# A nanobody against a DUF1203 domain protein

The starting design is a nanobody that lays CDR2 and CDR3 across the terminal strands and nearby loops of a DUF1203 domain-containing protein from Pseudomonadota. Every structure and binding effect described here is computed rather than measured.

Target sequence: MTYRINGLAPDPFLKFYGLSDAALAESGVIRYEVETCPGFPDRIGMKDIAPGENALLLNYEHLPVSSPYRSCHAIFVQEGADRAYDRVGVVPEVMTRRAIALRGVDERGFIVDADIAQGNEIEPLIHRLFENSAVDYIHAHHAHNAKHGCFSGLIERV

Starting nanobody: QVQLVESGGGSVQAGGSLRLSCAASGNIDSIKAIGWFRQAPGKEREGVAALRTRIGYTYYADSVKGRFTVSLDNAKNTVYLQMNSLKPEDTALYYCAAMGPGRTSLYFRPEQYAYWGQGTQVTVSA

Structure prediction before any mutation:
């Protein structure tokens, strides 16, 4: 069994690219010029945004399920990102350098299994969660990112 | 139990745009994903784009990335394929298909899909 990891589609965010700060604020979006790396993980391309580039901070429904687990939170996306991360059998560095909570979500939208992993332990945990046939996908988030949005990405069986 | 009806096909010159529609009816709550496939004469059916309907993730074949966009209108239960910068190589019969629960993320494998539309023709002239 192998797995596939995806970032967010850029489509919902394209309308914000290039707007003035005032126009962004009308939609509750804040632009930051990134000063340090790592620190601003882009949810579209799943890479840490480089110093001198812009990050957009916005509220996003990252777990859009009908169960009580439905979740919205602040996330960063890189302004100008136009290609979502999509890789098979590869865990991106933005995940491996951080503690990641992996949550197995079933077809009803309930979290039915979960654990925390870091570094080379992430891939074994993906495989273990997918041993449970009830798990439809794994919802990943950064376990210790109290300041910035914690959502990281989607993991699916291949 | 799920019915799919494509529309929006037609003829266009290279560089033009078309928008295909896939209207879903029946037991639509069982749909995990909608995929767009195309088949040119004498060729095998190939995946073009796909959408995870509840969680909004999208997938594109390399040949269409940056030119095609898939989207969902929940109010109309309709998935769209916006096709921009069309090339003669995009000429094909385009199908939408619905994937039920328990399938994997192999969104471009036709055998993953239980329900198919009748297809809509797209013709791109040089």
């Amino acid at each position: 069994m192998t797995y596939r990891i995806n970032g967010l589609a850029p489509d919902p965010f394209l309308k914000f690219y290039g707007l003035s700060d005032a126009a962004l604020a009308e939609s509750g979006v804040i632009r930051y010029e990134v000063e340090t790396c790592p620190g601003f993980p882009d949810r579209i391309g799943m890479k840490d945004i480089a110093p001198g580039e812009n990050a957009l901070l916005l509220n996003y429904e990252h777990l859009p399920v009908s169960s009580p687990y439905r979740s919205c939170h602040a996330i960063f996306v890189q302004e100008g990102a136009d290609r979502a991360y999509d890789r098979v059998g590869v865990v991106p560095e933005v995940m491996t350098r951080r503690a990641i909570a992996l949550r197995g979500v079933d077809e009803r939208g309930f979290i039915v299994d979960a654990d925390i992993a870091q570094g080379n332990e992430i891939e074994p945990l993906i495989h273990r969660l997918f041993e449970n046939s009830a798990v439809d996908y794994i919802h990943a988030h950064h376990a210790h990112n109290a300041k910035h949005g914690c959502f990281s990405g989607l993991i699916e069986r291949v | 139990q799920v019915q799919l009806v494509e529309s929006g096909g037609g003829s266009v010159q290279a560089g033009g745009s078309l928008r295909l529609s896939c209207a879903a009816s029946g037991n639509i709550d069982s749909i995990k994903a909608i995929g767009w496939f195309r088949q040119a004469p004498g060729k095998e059916r190939e995946g073009v784009a796909a959408l995870r309907t509840r969680i909004g993730y999208t997938y594109y074949a390399d040949s269409v990335k940056g030119r095609f966009t898939v989207s969902l209108d929940n109010a109309k239960n309709t998935v769209y394929l916006q096709m921009n910068s069309l090339k003669p190589e995009d000429t094909a019969l385009y199908y939408c298909a619905a994937m039920g629960p328990g399938r994997t993320s192999l969104y471009f494998r036709p055998e993953q899909y239980a329900y198919w539309g009748q297809g809509t023709q797209v013709t791109v002239s040089a």

Numbering runs sequentially along each chain, not by an antibody scheme. In CDR2, I55 rests against target P64, Y137 and L154, while Y57 covers target N6, G7, L8 and L154. CDR3 follows the target's C-terminal strand, with S105 bonded backbone to backbone with target R157. Binder R52, Y59 and Y107 converge on target E156, and binder K32 and R52 form salt bridges with target D136.

Mutations are always in the nanobody, and each design is compared with its parent sequence, the best one up to that point.

## Beside the target's E107 loop

P101L, in CDR3, is disfavored by the calculation. The proline only grazes target E107, whereas leucine packs against it. The added contact does not explain the result, and the parent sequence stands.

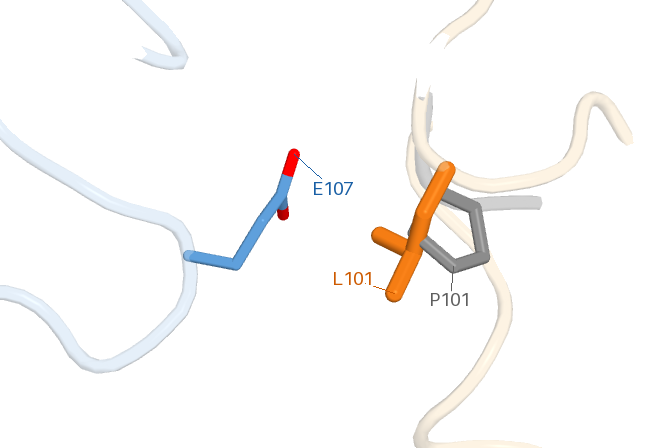
P101L beside target E107, with the old side chain in gray, the new one in orange and target residues in blue. In every panel, a dashed line is a polar contact in that particular model; some don't hold up in repeat predictions, and the text doesn't count them.

R54G, in CDR2, is strongly disfavored. The arginine only brushes target P64 and E107, yet without it the nanobody cannot be placed reliably. Its charge may matter near the acidic E107, or glycine may leave the loop too flexible.

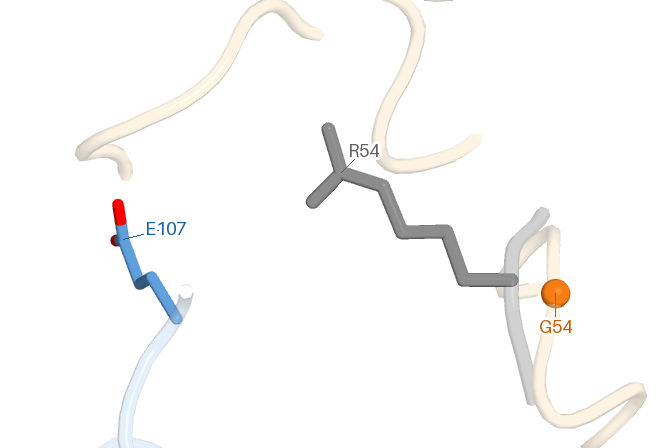
R54G with target E107.

## The tyrosines over the terminal strands

The calculation strongly disfavors Y107K in CDR3. The tyrosine lies against target E156 and hydrogen-bonds to it. Lysine could in principle pair with that carboxylate, but no dependable complex emerges, suggesting that a flexible positive charge cannot replace a hydroxyl held on a rigid ring.

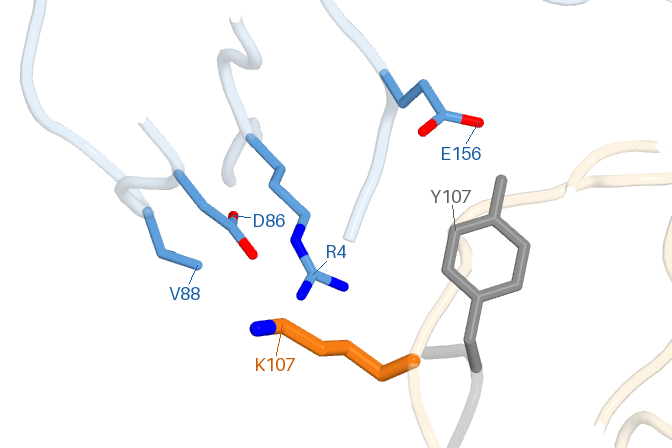
Y107K laid onto the parent's pose, with target R4, D86, V88 and E156.

Y59Q, in CDR2, is also strongly disfavored. The tyrosine packs against target R4 and N6 and hydrogen-bonds to target E156, whereas the glutamine design has no settled binding mode. Glutamine can donate hydrogen bonds, but probably lacks the reach and flat surface needed here.

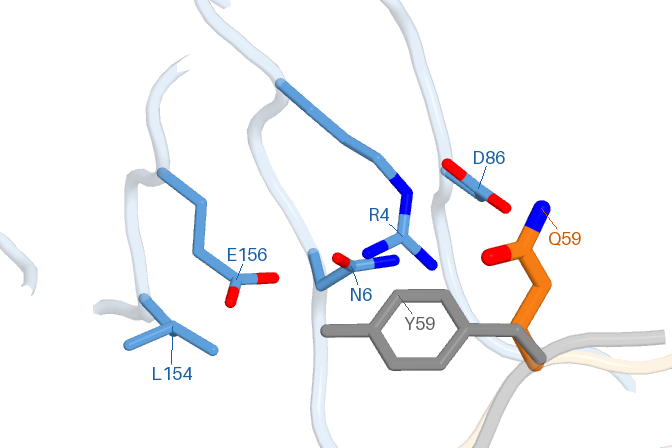
Y59Q among target R4, N6, D86, L154 and E156.

Combining Y57V in CDR2 with P101L and S105G in CDR3 is strongly disfavored, and the pose becomes uncertain. Valine is unlikely to cover target N6 through L8 as tyrosine does, and glycine may loosen the backbone that pairs with target R157. P101L is already unfavorable alone, so the blame cannot be apportioned.

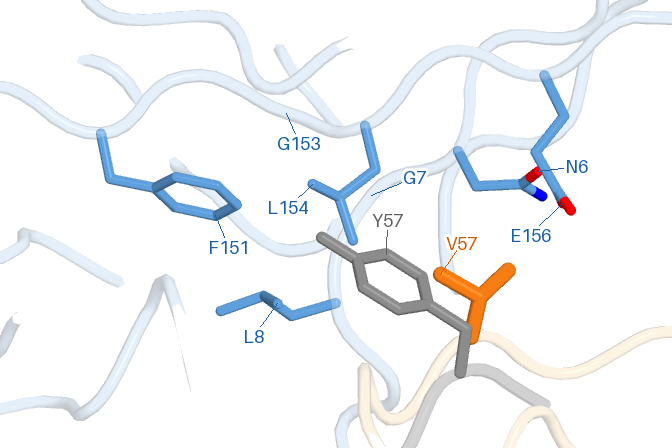
Y57V with target N6, G7, L8, F151 and L154.

A design carrying Y57L, P101D and Y107H is likewise strongly disfavored, with no trustworthy placement. It replaces the tyrosines that meet target L8 and E156 and puts an acid near target E107. Lost packing, lost hydrogen bonding and charge repulsion could each contribute.

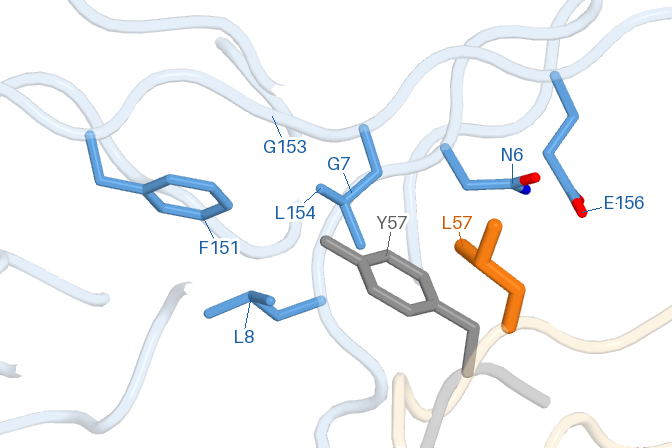
Y57L with target N6, G7, L8, F151 and L154.

## CDR2, from target P64 to D11

R54E, I55V and P101L together are strongly disfavored, and the complex is no longer well defined. Glutamate reverses the charge near target E107, while valine shortens the side chain that meets target P64, Y137 and L154. Either could add to the cost of P101L, but neither is tested alone.

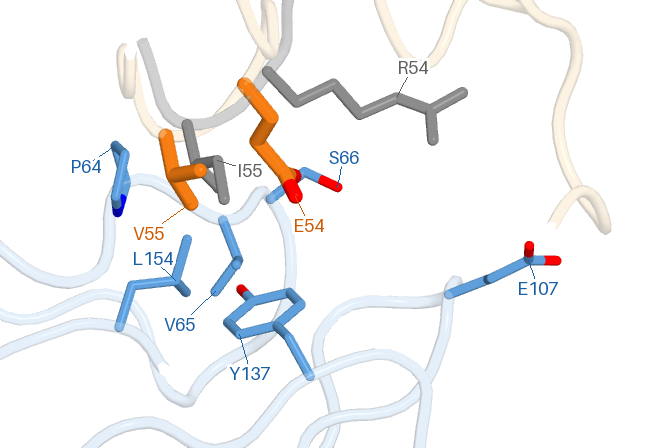
I55V and R54E with target P64, E107, Y137 and L154.

T58R is favored by the calculation. Threonine scarcely reaches target A9, but the longer arginine packs against target A9 and D11 and forms a salt bridge with the latter. Binder Y60, in the framework, also gains a hydrogen bond to D11. Extending the interface to this helical acid is the likely benefit, and R58 joins the parent sequence.

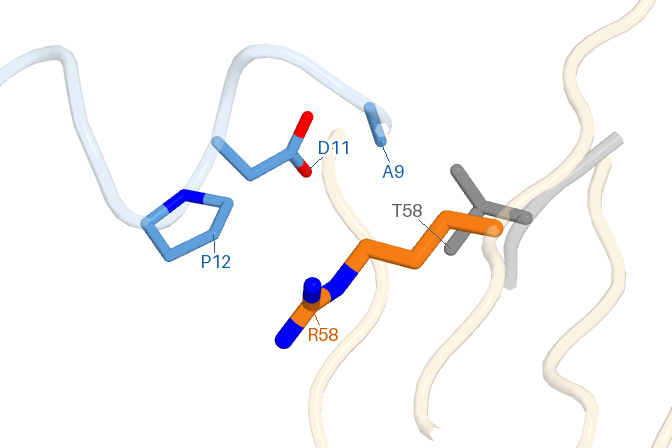
T58R with target A9, D11 and P12.

## CDR3 along the C-terminal strand

The combination of G102S, S105I and L106M is disfavored. Position 102 loses its backbone hydrogen bond to target E107, and methionine does not keep leucine's contact with target V158. I105 retains only the backbone pairing with target R157.

Elsewhere, binder K32 gains a salt bridge to target E107 and binder T104 meets target R157, but binder R103 comes near that same positive residue, and binder R58 loses its salt bridge. The loop seems to fit less well overall, though no single mutation can be held responsible.

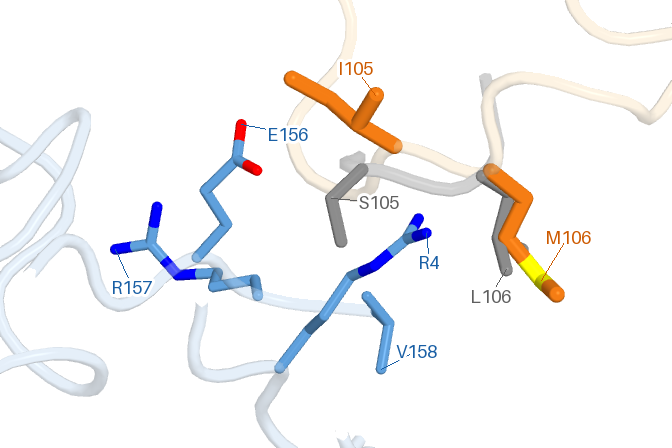
S105I and L106M with target R4, E156, R157 and V158.

Y107F is strongly disfavored. The ring still lies against target E156, but the hydrogen bond disappears with the hydroxyl, and a new one from binder S105 to E156 does not make up for it. Since only an oxygen is removed, this points clearly to the hydroxyl, perhaps because a partly covered carboxylate needs a well-placed donor.

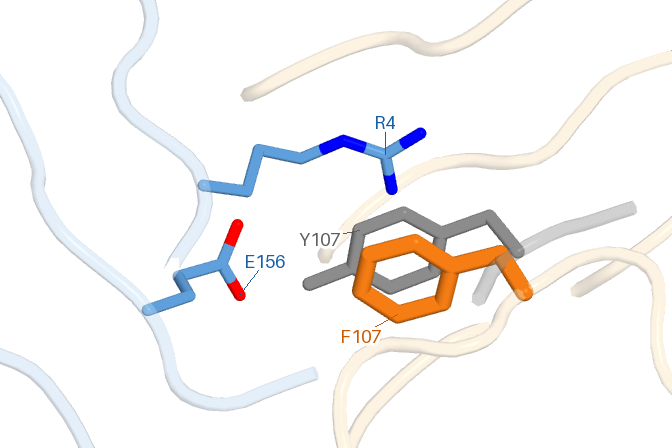
Y107F with target R4 and E156.

## Around target N6 and E156

The calculation favors Y59W, which is carried forward alongside R58. Tryptophan keeps the packing against target N6 but gives up tyrosine's contact with target R4 and hydrogen bond to target E156. The salt bridge from binder R58 to target D11 goes too. These contacts do not account for the gain, although the broader ring may fit better over N6.

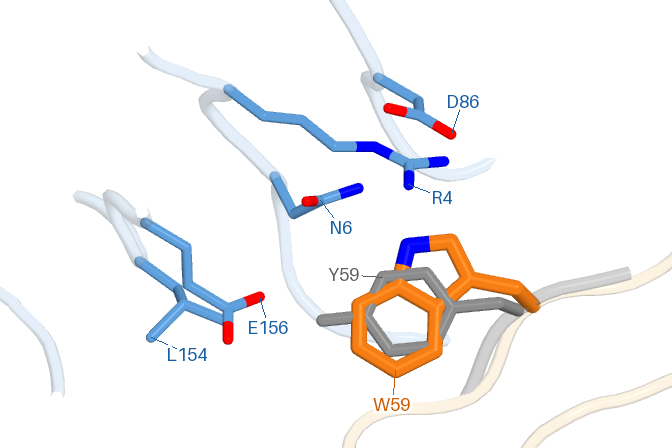
Y59W among target R4, N6, D86, L154 and E156.

W59Y with P101L and L106E is strongly disfavored. Tyrosine recovers its earlier contacts, L101 meets target E107, and binder R54 and S105 gain hydrogen bonds. E106, however, only skims target R4 and V158, where leucine packed against the valine. The first two mutations each go against an earlier result, and putting a charge at a hydrophobic contact may add to the penalty.

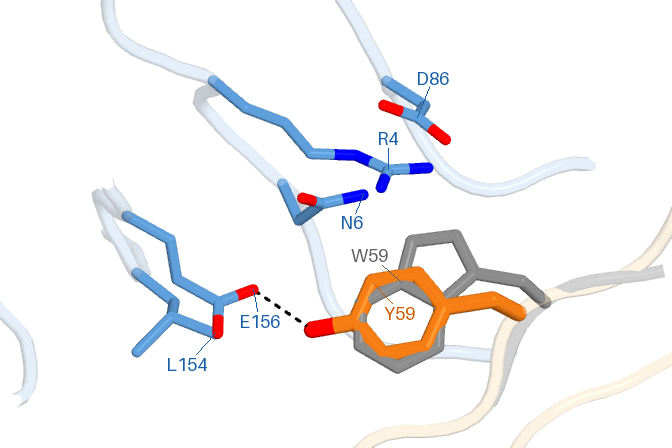
W59Y among target R4, N6, D86, L154 and E156.

R52H, in CDR2, is strongly disfavored. Arginine forms salt bridges with target D136 and E156, while histidine makes only glancing contact with E156. Shorter and mostly neutral, it presumably can neither span these acids nor balance their charge.

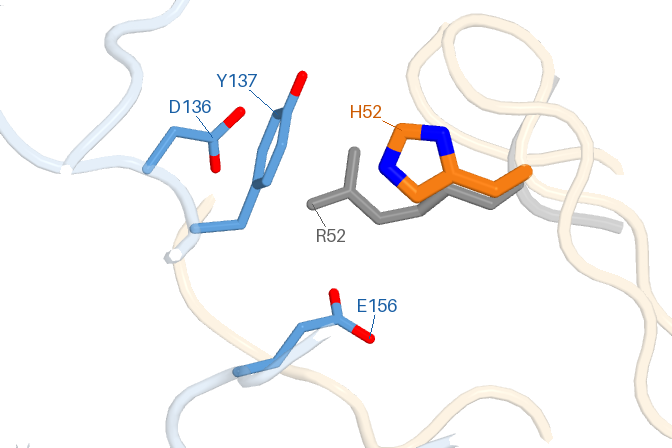
R52H with target D136, Y137 and E156.

## CDR3 between target E107 and V158

Together, P101F, T104I and S105A are favored, and all three enter the parent sequence. F101 packs against target E107 and D136, where proline hardly made contact. I104 adds target R157 to threonine's contact with target V158, and binder R54 gains a hydrogen bond to the backbone of target E107.

A105 loses serine's side-chain bond to the backbone of target R157, but keeps its own backbone bonds to target R4 and R157 and its packing against target E156. The hydroxyl thus looks dispensable in this setting. Broader nonpolar packing may explain the gain, but the credit belongs to the set.

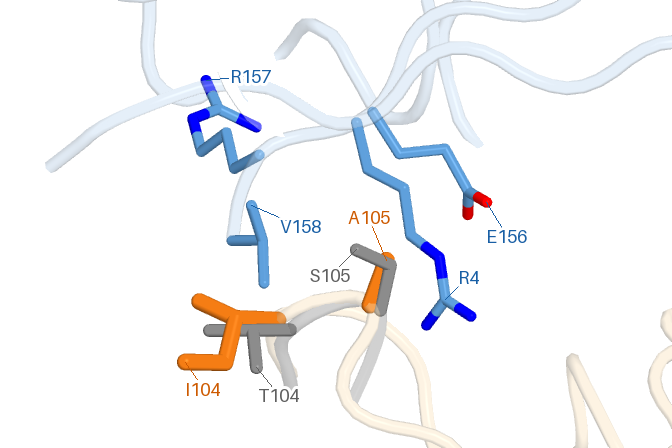
S105A and T104I with target R4, E156, R157 and V158.

I104L, A105Y and Y107D in combination are strongly disfavored and yield no reliable pose. Tyrosine may be too large where A105 lies close to the target strand, and aspartate replaces a donor to target E156 with a like charge. The effect of reshaping the side chain at 104 cannot be separated from these.

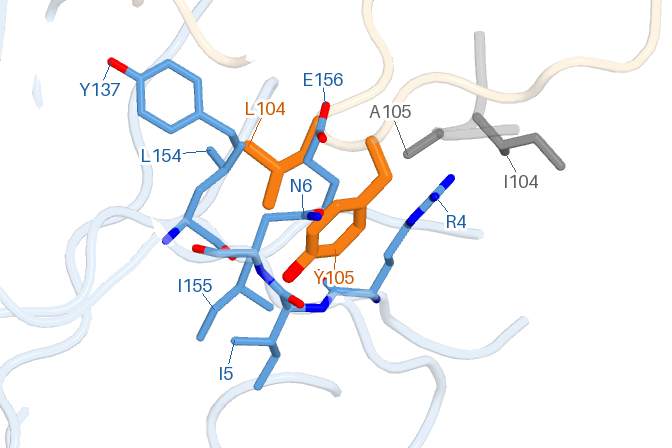
A105Y and I104L laid onto the parent's pose, with target R4, N6, Y137, L154 and E156.

R103K is neither favored nor disfavored to any clear degree. Neither side chain holds a persistent contact with the target, and the charge is conserved, which fits the neutral result. The parent sequence keeps R103.

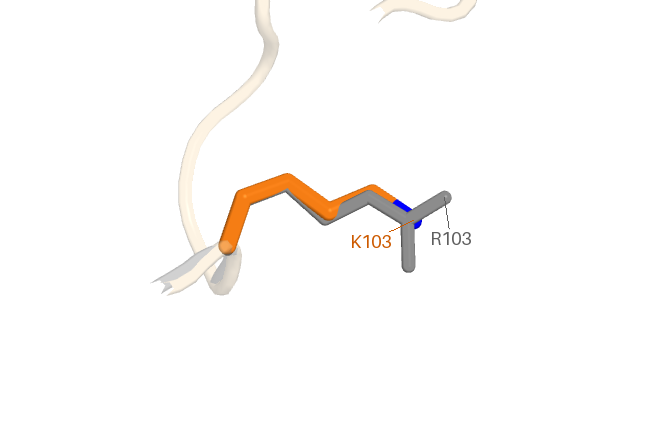
R103K, with no target residue close enough to be drawn.

## The CDR2 ring over target N6

W59H is disfavored by the calculation. Where tryptophan packs against target N6, histidine only brushes target R4, N6 and D86. Taken with the glutamine and tyrosine results, this suggests that the position suits a large aromatic surface more than a smaller polar group.

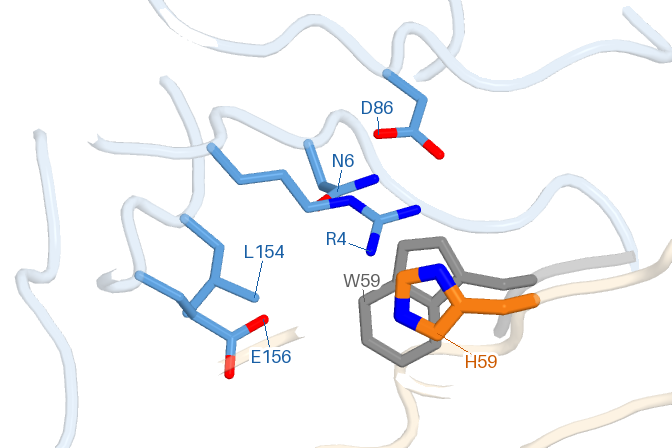
W59H among target R4, N6, D86, L154 and E156.

## The whole interface

The best design carries T58R, Y59W, P101F, T104I and S105A. The calculation strongly favors it over the starting design and predicts its interface with confidence.

Its sequence: QVQLVESGGGSVQAGGSLRLSCAASGNIDSIKAIGWFRQAPGKEREGVAALRTRIGYRWYADSVKGRFTVSLDNAKNTVYLQMNSLKPEDTALYYCAAMGFGRIALYFRPEQYAYWGQGTQVTVSA

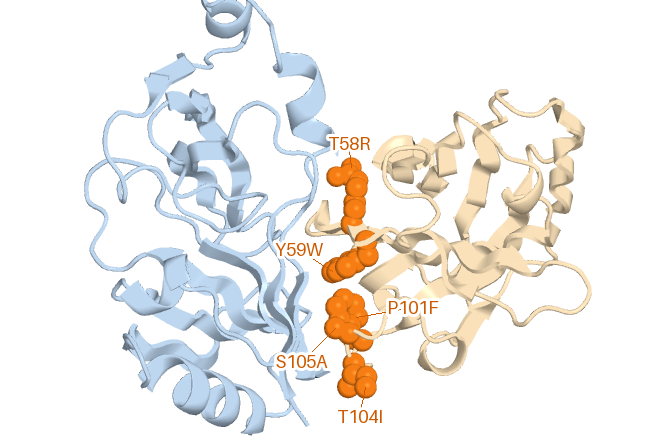
The final complex, with the target in pale blue, the binder in pale orange and side chains that differ from the start as orange spheres.

The predictions favor a binder that meets target D136 and E156 with well-placed polar groups: arginine at 52 to reach both acids, and tyrosine at 107 to hydrogen-bond to E156. In CDR2 they also favor tryptophan at 59 over target N6, arginine at 58 beside target A9 and D11, and keeping R54 near target E107. Binder I55 and Y57 supply neighboring packing, though their replacements appear only in combinations.

In CDR3, the favored arrangement is a small residue at 105, its backbone paired with target R157, amid nonpolar side chains at 101, 104 and 106. That picture rests largely on combined mutations, and hydrophobicity alone is not enough at 101, where leucine by itself is disfavored. The predictions argue against shortening R52 or R54, removing the Y107 hydroxyl, shrinking the ring at 59 and, more tentatively, adding bulk at 105 or bringing acidic side chains to this already acidic patch.